Q: What chemical problem does this site on 5-formyltetrahydrofolate cyclo-ligase, from a Halanaerobiaceae bacterium, pose?

A: It mixes aromatic side chains, charged groups and exposed loop backbone, so a binder has to cover oily surface without stranding polar atoms. All structures and binding effects here are inferred by computation, not observed.

Q: The target sequence is: MSTKELLRNKYLDIRAGFSTEKIVEISREIKDHFFKLGIVEKSQNFLLYHSFGKEIITHELIEGLYEREKDVYLPYVVKEEKALKISKLGKDDPMVAGVFGIKEPLKKEDIPANRMDIIVVPGLLFDKNGYRIGYGGGYYDRLLKRIEDRIITIGLCFEDFLQESLPVEEYDIPVKIIISEKRVLYVGGGEY

The starting design, a 64-residue minibinder, is: MTARELLAEVLRDFERSVRELIESGYDDPDDWDLLFYGTEQRLYDAVVAFAEERRERRERGEDR

Backbone model:
């Protein structure tokens, strides 16, 4: 079992012990940090994941973006291409369970990743250099490899799951900002 | 959607996805890991829905 797999299993077990109330409370603190970011205020096109289970909840982030008249996009898996594609999601647009049971927009589009201003990247663990461990990581690394440097990538993380360093492979792509319930971490020290 | 309907949906989606992955050659362990992760998270949501429905029935005096 790899070091990544051992870490993943350990922290999934820890997360399984979190109450719904803890996850909601932490997610709301993360939402508050997110909307205080100047880059969020001045951006228009947001790609987010649609959370489920014990993930950090993105539903209120999505609703907050609609309230601020921002455009929201979700990814969907195209298994034959081993790739994520991107569809716009309007406030009342229907969603369906897609490949692997993950909810995605019913209407399928192929919006270029480089149209995004901000991408919220899922992960279980993040480190202070912006690297992550999670599920579906290969799909996101392939997406992140082809985006322009101007696009801001944000990871959402429980503070207790933020590591000093994670095992990193040559083609892993780090995020630029990590938000926990306690703080906003700018990878590399600069603000955007 | 009721908690029972949510659970039934998760189980149907899981069965369908298992069949599709087997028919495609059962060739990518990352796809299997993602399917199991996603299904586990959806089952957690179903359990929460059952607990909420039981609490609501108890508050209305309808608990069996």
């Amino acid at each position: 079992m790899s070091t990544k797999e051992l870490l993943r299993n350990k922290y999934l077990d820890i997360r399984a012990g979190f109450s719904t109330e803890k996850i909601v409370e932490i997610s709301r603190e993360i939402k508050d940090h997110f909307f205080k970011l100047g880059i969020v205020e001045k951006s228009q096109n947001f790609l987010l994941y649609h959370s489920f289970g014990k993930e950090i909840i993105t539903h209120e982030l999505i609703e907050g973006l609609y309230e601020r008249e921002k455009d929201v996009y979700l990814p969907y898996v195209v298994k034959e291409e081993k790739a994520l594609k991107i569809s716009k999601l309007g406030k009342d647009d229907p969603m369906v369970a897609g490949v692997f049971g993950i909810k995605e927009p019913l209407k399928k589009e192929d919006i270029p990743a480089n149209r995004m201003d901000i991408i919220v990247v899922p992960g279980l663990l993040f480190d202070k250099n912006g690297y992550r461990i999670g599920y579906g990581g290969g799909y996101y690394d392939r997406l992140l490899k082809r985006i322009e440097d101007r696009i801001i990538t944000i990871g959402l993380c429980f503070e207790d799951f933020l590591q000093e360093s994670l095992p990193v492979e040559e083609y892993d792509i780090p995020v630029k900002i990590i938000i926990s319930e306690k703080r906003v971490l700018y990878v590399g020290g600069g603000e955007y | 959607m009721t908690a029972r309907e949510l659970l039934a949906e998760v189980l149907r989606d899981f069965e369908r996805s298992v069949r599709e992955l087997i028919e495609s050659g059962y060739d990518d362990p990352d796809d299997w890991d993602l399917l199991f992760y996603g299904t586990e998270q959806r089952l957690y949501d179903a359990v929460v829905a059952f607990a909420e429905e039981r609490r609501e029935r108890r508050e209305r005096g309808e608990d069996r």

Each mutant is compared with the template, the best design so far. What happens with S17V and Q41I?

A: Predicted binding is weaker, and the mutant has no reliable placement. Binder Ser17, in helix 1, only grazes target Phe100. Gln41, in helix 2, lies against the target's Phe52 and Gly53 and hydrogen-bonds to Arg15 and the Lys54 backbone. Isoleucine cannot make those bonds, a plausible cause, though the mutations are not separated.

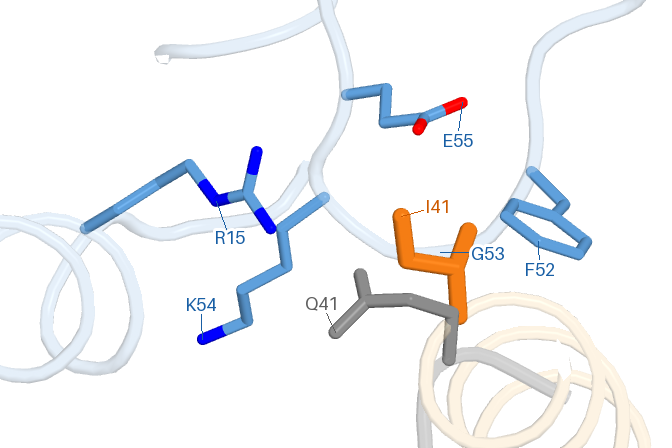
Q41I overlaid on the template's pose by target Arg15, Phe52 and Lys54, with the old side chain gray, the new one orange and target residues blue. These views use one predicted model apiece and draw its polar contacts as dashes; the text follows the consensus of the predictions, so the two can differ.

Q: What about D31W?

A: Computed binding goes down. Asp31, in helix 2, forms salt bridges with the target's Lys79 and Lys82, hydrogen-bonds to Tyr139 and touches Phe100. Tryptophan removes the charge and adds bulk, probably a poor trade beside lysines, and the binding geometry becomes uncertain.

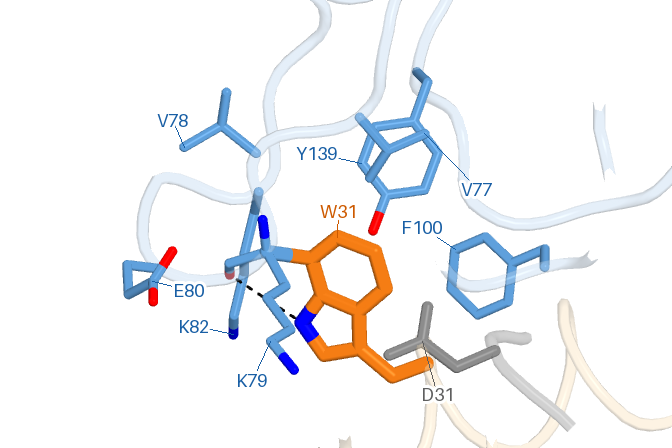
D31W with target Lys79, Lys82, Phe100 and Tyr139.

Q: And D13H, S17L, R42H and Y44F together?

A: They give a predicted loss, with no dependable pose. The binder's Asp13 and Ser17 are marginal contacts, but in helix 2, Arg42 rests on target Phe52 and bonds to the Gly101 backbone, while Tyr44 bonds to target Thr20. Histidine may fall short of that backbone, and phenylalanine lacks the hydroxyl, but no single mutation can be blamed.

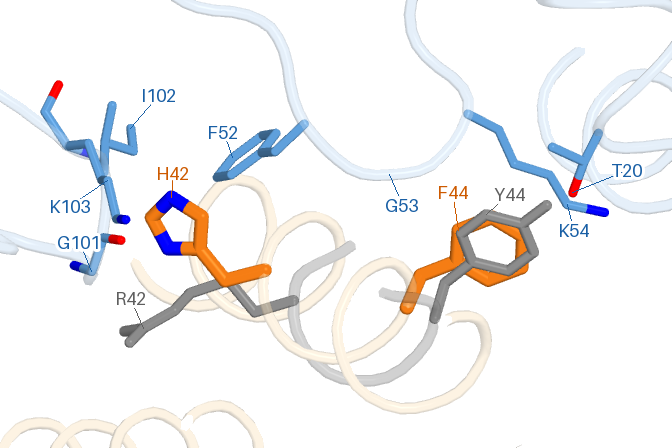
R42H and Y44F overlaid on the template's pose, near target Thr20, Phe52 and Gly101.

Q: How does D33P fare?

A: It is predicted to be damaging. Asp33 only brushes target Tyr135, so lost contacts hardly explain why the mutant's placement is unresolved. Proline lacks a backbone NH and may distort helix 2, which carries most of the interface.

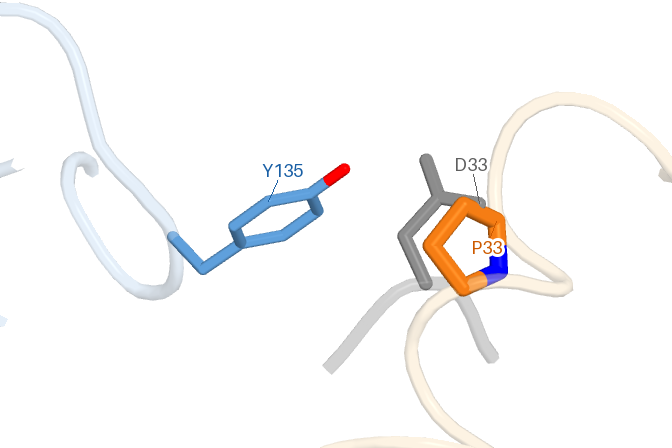
D33P overlaid on the template's pose, beside target Tyr135.

Q: What do R16I, L35W, R42Y and Y44T do?

A: This mutant is predicted to bind more weakly and finds no clear position. Binder Arg16 skims the target's Ala97 and Gly98, and Leu35 sits against target Phe100, where tryptophan might be too large. Tyrosine may not reproduce Arg42's backbone bond, and threonine offers less surface than Tyr44. Any of these could contribute.

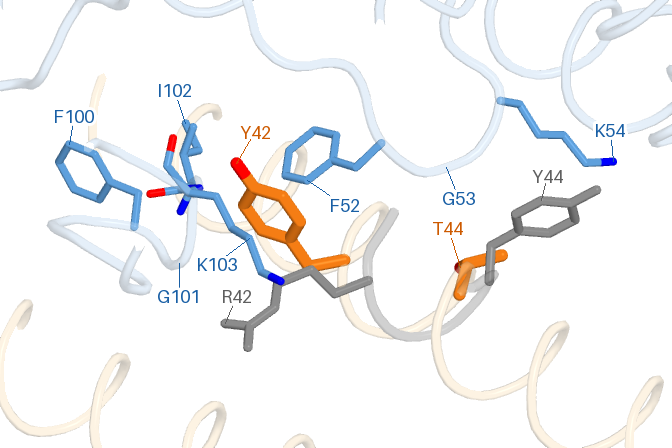
R42Y and Y44T overlaid on the template's pose, near target Phe52, Lys54 and Gly101.

Q: What about D33N with Y37E?

A: Computed binding goes down, leaving the pose in doubt. D33N is a mild change at a marginal contact. Tyr37, in helix 2, hydrogen-bonds to the target's Arg15 and Glu55 and leans on Tyr135. Glutamate removes the ring and brings negative charge toward Glu55, making it the likelier culprit.

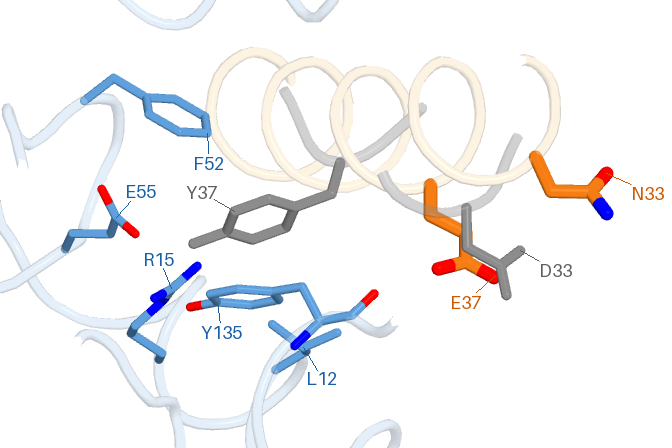
Y37E and D33N with target Arg15, Glu55 and Tyr135.

Q: And D28E with L34F?

A: Predicted binding is weaker, with no trustworthy pose. Asp28, in the loop between the helices, pairs with target Lys82, and Leu34 nestles among the target's Phe100, Ile102 and Tyr139. Both mutations keep the chemical class but add size, suggesting that fit matters at one or both positions.

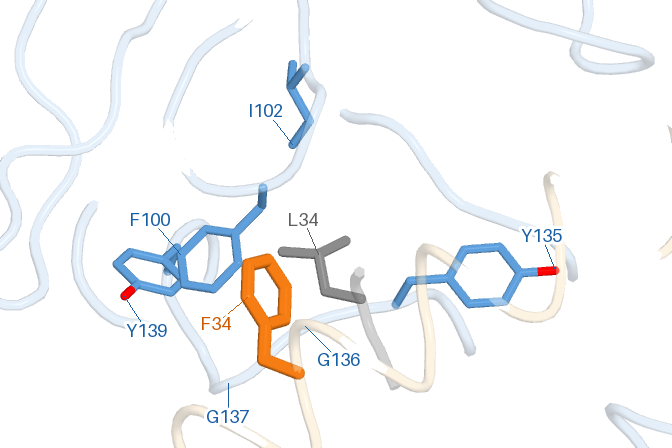
L34F with target Phe100, Ile102 and Tyr139.

Q: What comes of Y44F with D63E?

A: Predicted binding is stronger, and this mutant becomes the template. Tyr44 bonds to target Thr20 and lies against Gly53 and Lys54; Phe44 instead rests on the target's Ala16 and Lys54. The hydroxyl thus seems dispensable, and the earlier loss involving Y44F may stem from its companions. Position 63, in the tail, has no lasting contact either way, and binder Leu21 loses its packing on target Lys79 and Phe100. Phe44 is the more obvious source of the gain, but it is not isolated.

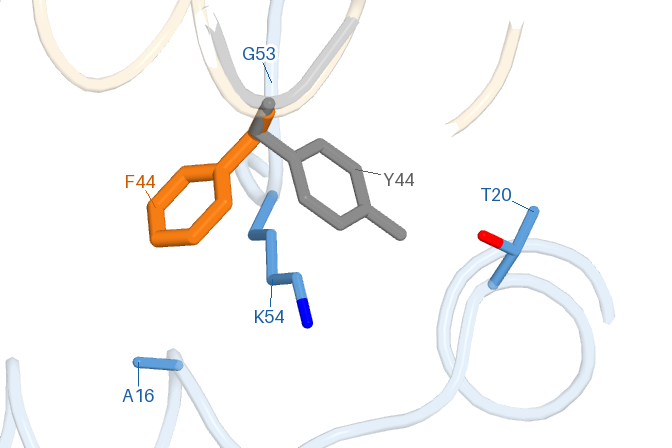
Y44F with target Ala16, Thr20, Gly53 and Lys54.

Q: What does G38A do?

A: It brings a large predicted gain and is carried forward. Gly38, in helix 2, scarcely reaches the target's Phe52 and Phe100, whereas Ala38 packs against Phe52 and Ile102. The methyl group probably fills a small hydrophobic gap, and alanine also favors a helix more than glycine does. Elsewhere, binder Arg16 gains a bond to the target's Gly98 backbone and Leu21 returns to Phe100, while Leu34 loses touch with target Gly136.

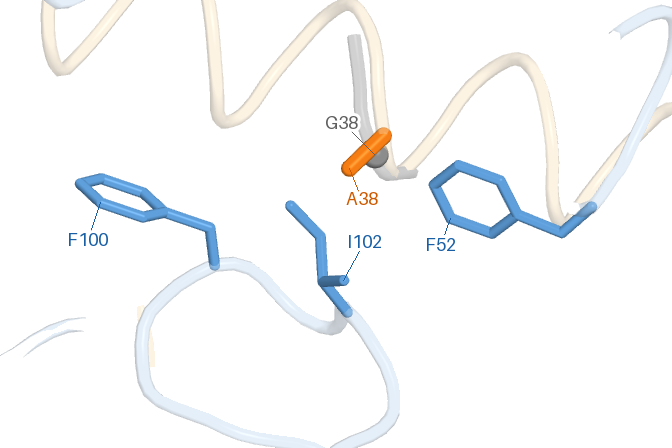
G38A with target Phe52, Phe100 and Ile102.

Q: And Y37M?

A: Computed binding goes down sharply, and no convincing pose remains. In this template, Tyr37 packs against the target's Leu12, Arg15, Glu55 and Tyr135 and hydrogen-bonds to Arg15 and Glu55. Methionine is hydrophobic but has neither the flat ring nor the hydroxyl that this mixed pocket appears to need.

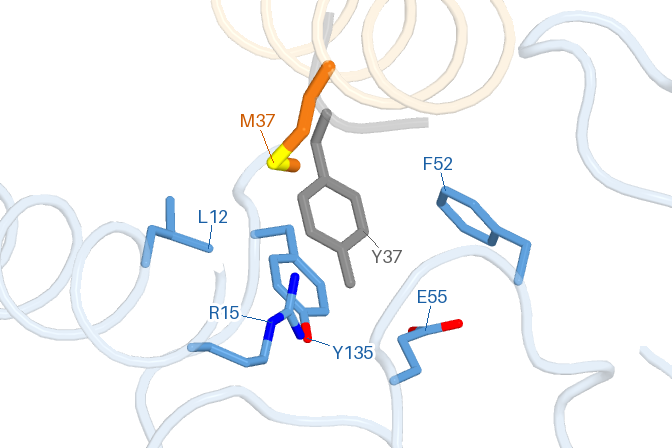
Y37M with target Leu12, Arg15, Glu55 and Tyr135.

Q: What about D13E with S17A?

A: The pair is predicted to be very damaging, and the placement becomes unreliable. Binder Asp13 hardly meets target Ala97, but Ser17 now hydrogen-bonds to the target's Val99 backbone. Alanine cannot do that, which may explain the loss, although D13E could share the blame.

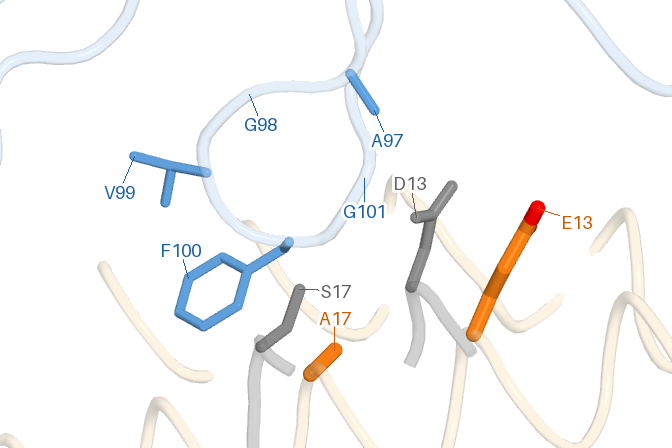
S17A and D13E with target Ala97, Val99 and Phe100.

Q: How does S17T compare?

A: It is predicted to be tolerated, with essentially no change, and the template stays. Threonine keeps the bond to the target's Val99 backbone and adds packing on Phe100. Possibly offsetting this, the binder loses the contacts of Arg16 with target Gly98, Leu21 with Phe100 and Asp31 with Lys82. The result fits a preference for a small hydroxyl side chain here.

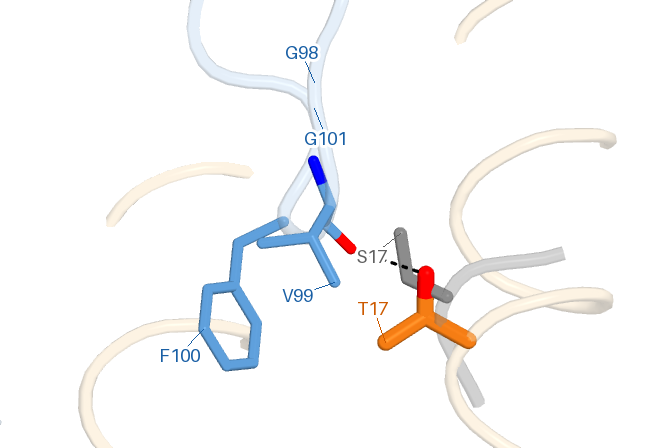
S17T with target Gly98, Val99 and Phe100.

Q: What happens with Y37F and Q41L?

A: Predicted binding is much weaker, with the pose undetermined. Both mutations keep roughly the same size but remove polar groups: Tyr37's partners are the target's Arg15 and Glu55, and Gln41's are Arg15 and the Lys54 backbone. Covering those groups without hydrogen-bonding to them is probably costly.

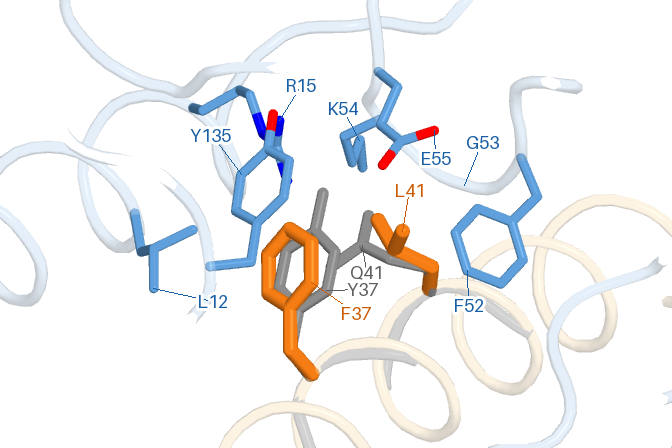
Y37F and Q41L overlaid on the template's pose, by target Arg15, Lys54 and Glu55.

Q: And D31L with L34E?

A: They produce a large predicted loss and no credible pose. Leucine cannot replace Asp31's bonds to the target's Lys82 and Tyr139, while glutamate puts charge where Leu34 meets Phe100, Ile102 and Tyr139. Each position seems to receive the chemistry that suits the other.

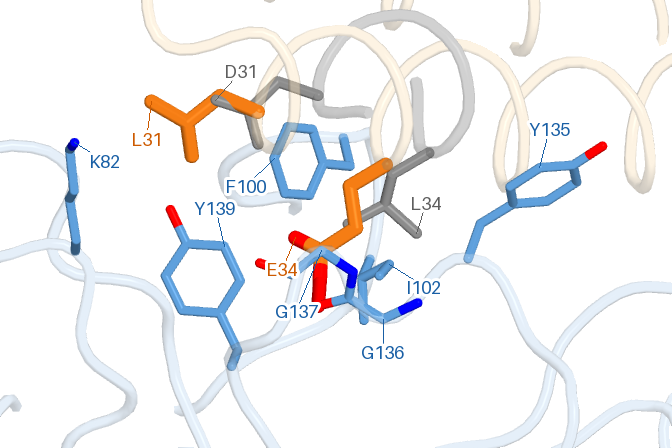
L34E and D31L with target Lys82, Phe100, Ile102 and Tyr139.

Q: What do R16H, Y26F, Y37F and Q41N do?

A: The mutant is predicted to bind far more weakly, though it still has a pose. His16 loses Arg16's bonds to the target's Ala97 and Gly98 backbone, and loop position 26 stays out of contact. Phe37 packs on the target's Phe52, Glu55 and Tyr135 but bonds to neither Arg15 nor Glu55. The shorter Asn41 keeps the bond to the target's Lys54 backbone but misses Arg15. Binder Phe44 also shifts from target Ala16 to Gly53. With much of the packing retained, the missing hydrogen bonds are a reasonable explanation.

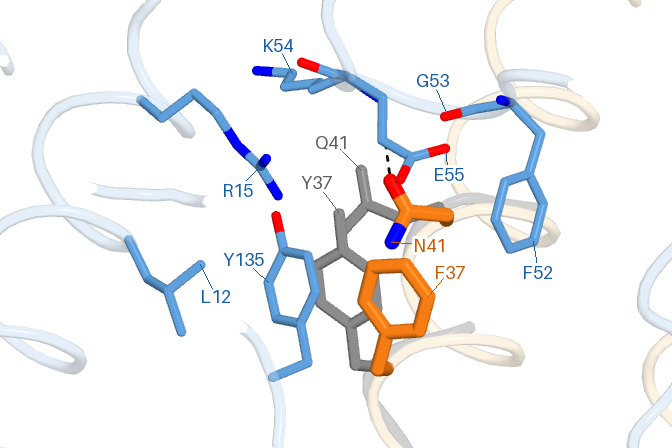
Y37F and Q41N with target Arg15, Phe52, Lys54, Glu55 and Tyr135.

Q: What about S24D, Y26D, D33G and V48A?

A: Together they are predicted to be advantageous, and all enter the template. Ser24, in helix 1, only grazes target Lys79, and Tyr26 has no steady contact; as aspartates, both form salt bridges with that lysine. Gly33 gives up a faint touch on target Tyr135, and Ala48, like valine, just brushes target Thr20. Binder Arg16 loses its bond to target Gly98, and Tyr37 its packing on Glu55. The added charge pairing plausibly drives the gain, but no mutant isolates it.

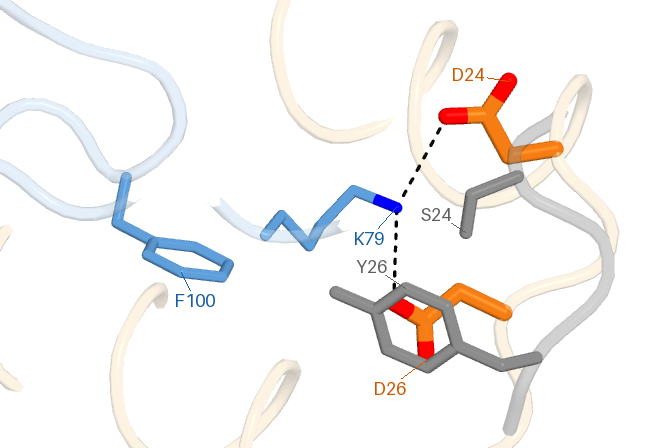
S24D and Y26D with target Lys79 and Phe100.

Q: And F36M?

A: Computed binding is about level, so the template stays. Position 36 is in helix 2, but neither side chain makes a lasting target contact, which is consistent with the neutral result.

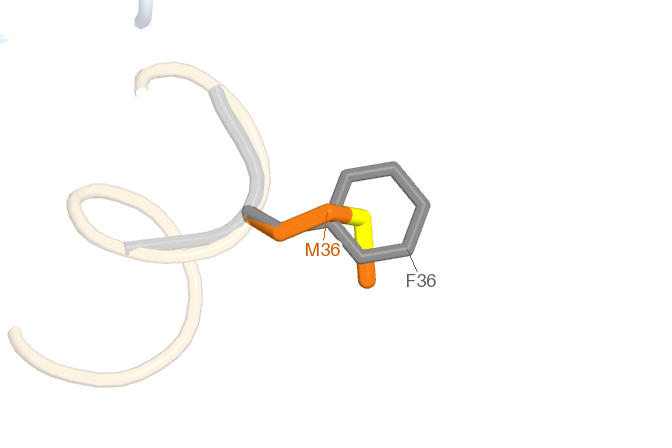
F36M, with no target residue close enough to draw.

Q: What comes of L21Y, D26N, D28N and A38G?

A: Computed binding goes down steeply, and the pose is no longer dependable. The asparagines remove the charges that pair with the target's Lys79 and Lys82, and tyrosine may crowd Leu21's place against Lys79 and Phe100. Glycine takes away the methyl against target Phe52 and Ile102, undoing a predicted gain, though its share here is unknown.

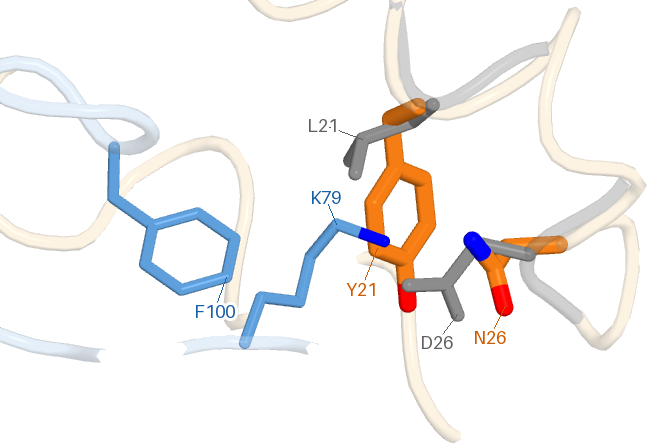
L21Y and D26N overlaid on the template's pose, by target Lys79 and Phe100.

Q: Which design is best overall?

A: The one carrying S24D, Y26D, D33G, G38A, Y44F, V48A and D63E. It is predicted to bind much more tightly than the start, with a confidently modelled interface.

Its sequence is: MTARELLAEVLRDFERSVRELIEDGDDDPDDWGLLFYATEQRLFDAVAAFAEERRERRERGEER

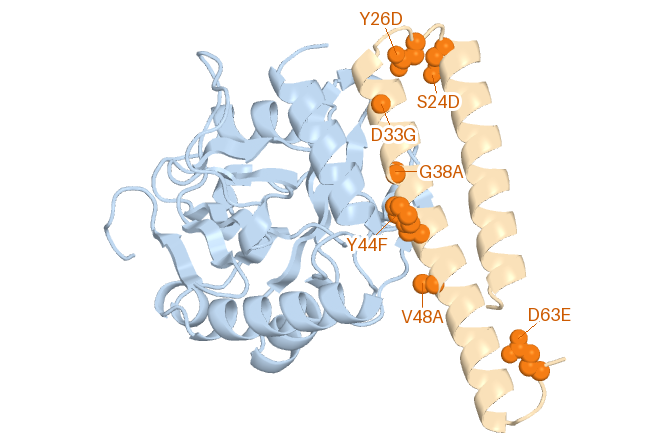
The whole final complex, with the target pale blue, the binder pale orange and side chains that differ from the start as orange spheres.

Q: What does this target want from a binder?

A: The predictions favor a closely fitted hydrophobic center: binder Leu21, Leu34 and Leu35 around target Phe100, and Ala38 against the target's Phe52 and Ile102. Phe44 adds packing on target Ala16 and Lys54.

Around that center, they favor well-placed hydrogen bonds. Binder Tyr37 and Gln41 serve the target's Arg15, Glu55 and Lys54 backbone. Serine or threonine at binder position 17, Arg42 and Asp45 meet the target backbone at Val99, Gly101 and Gly53, respectively. Aspartates at binder positions 24, 26, 28 and 31 complement the target's Lys79 and Lys82.

The predictions argue against replacing Tyr37, glycine at 38, tryptophan at 31 and proline at 33. Less directly, from combined mutations, they discourage stripping the polar groups at 17 and 41, neutralizing the acidic loop, and putting charge or extra bulk at 34.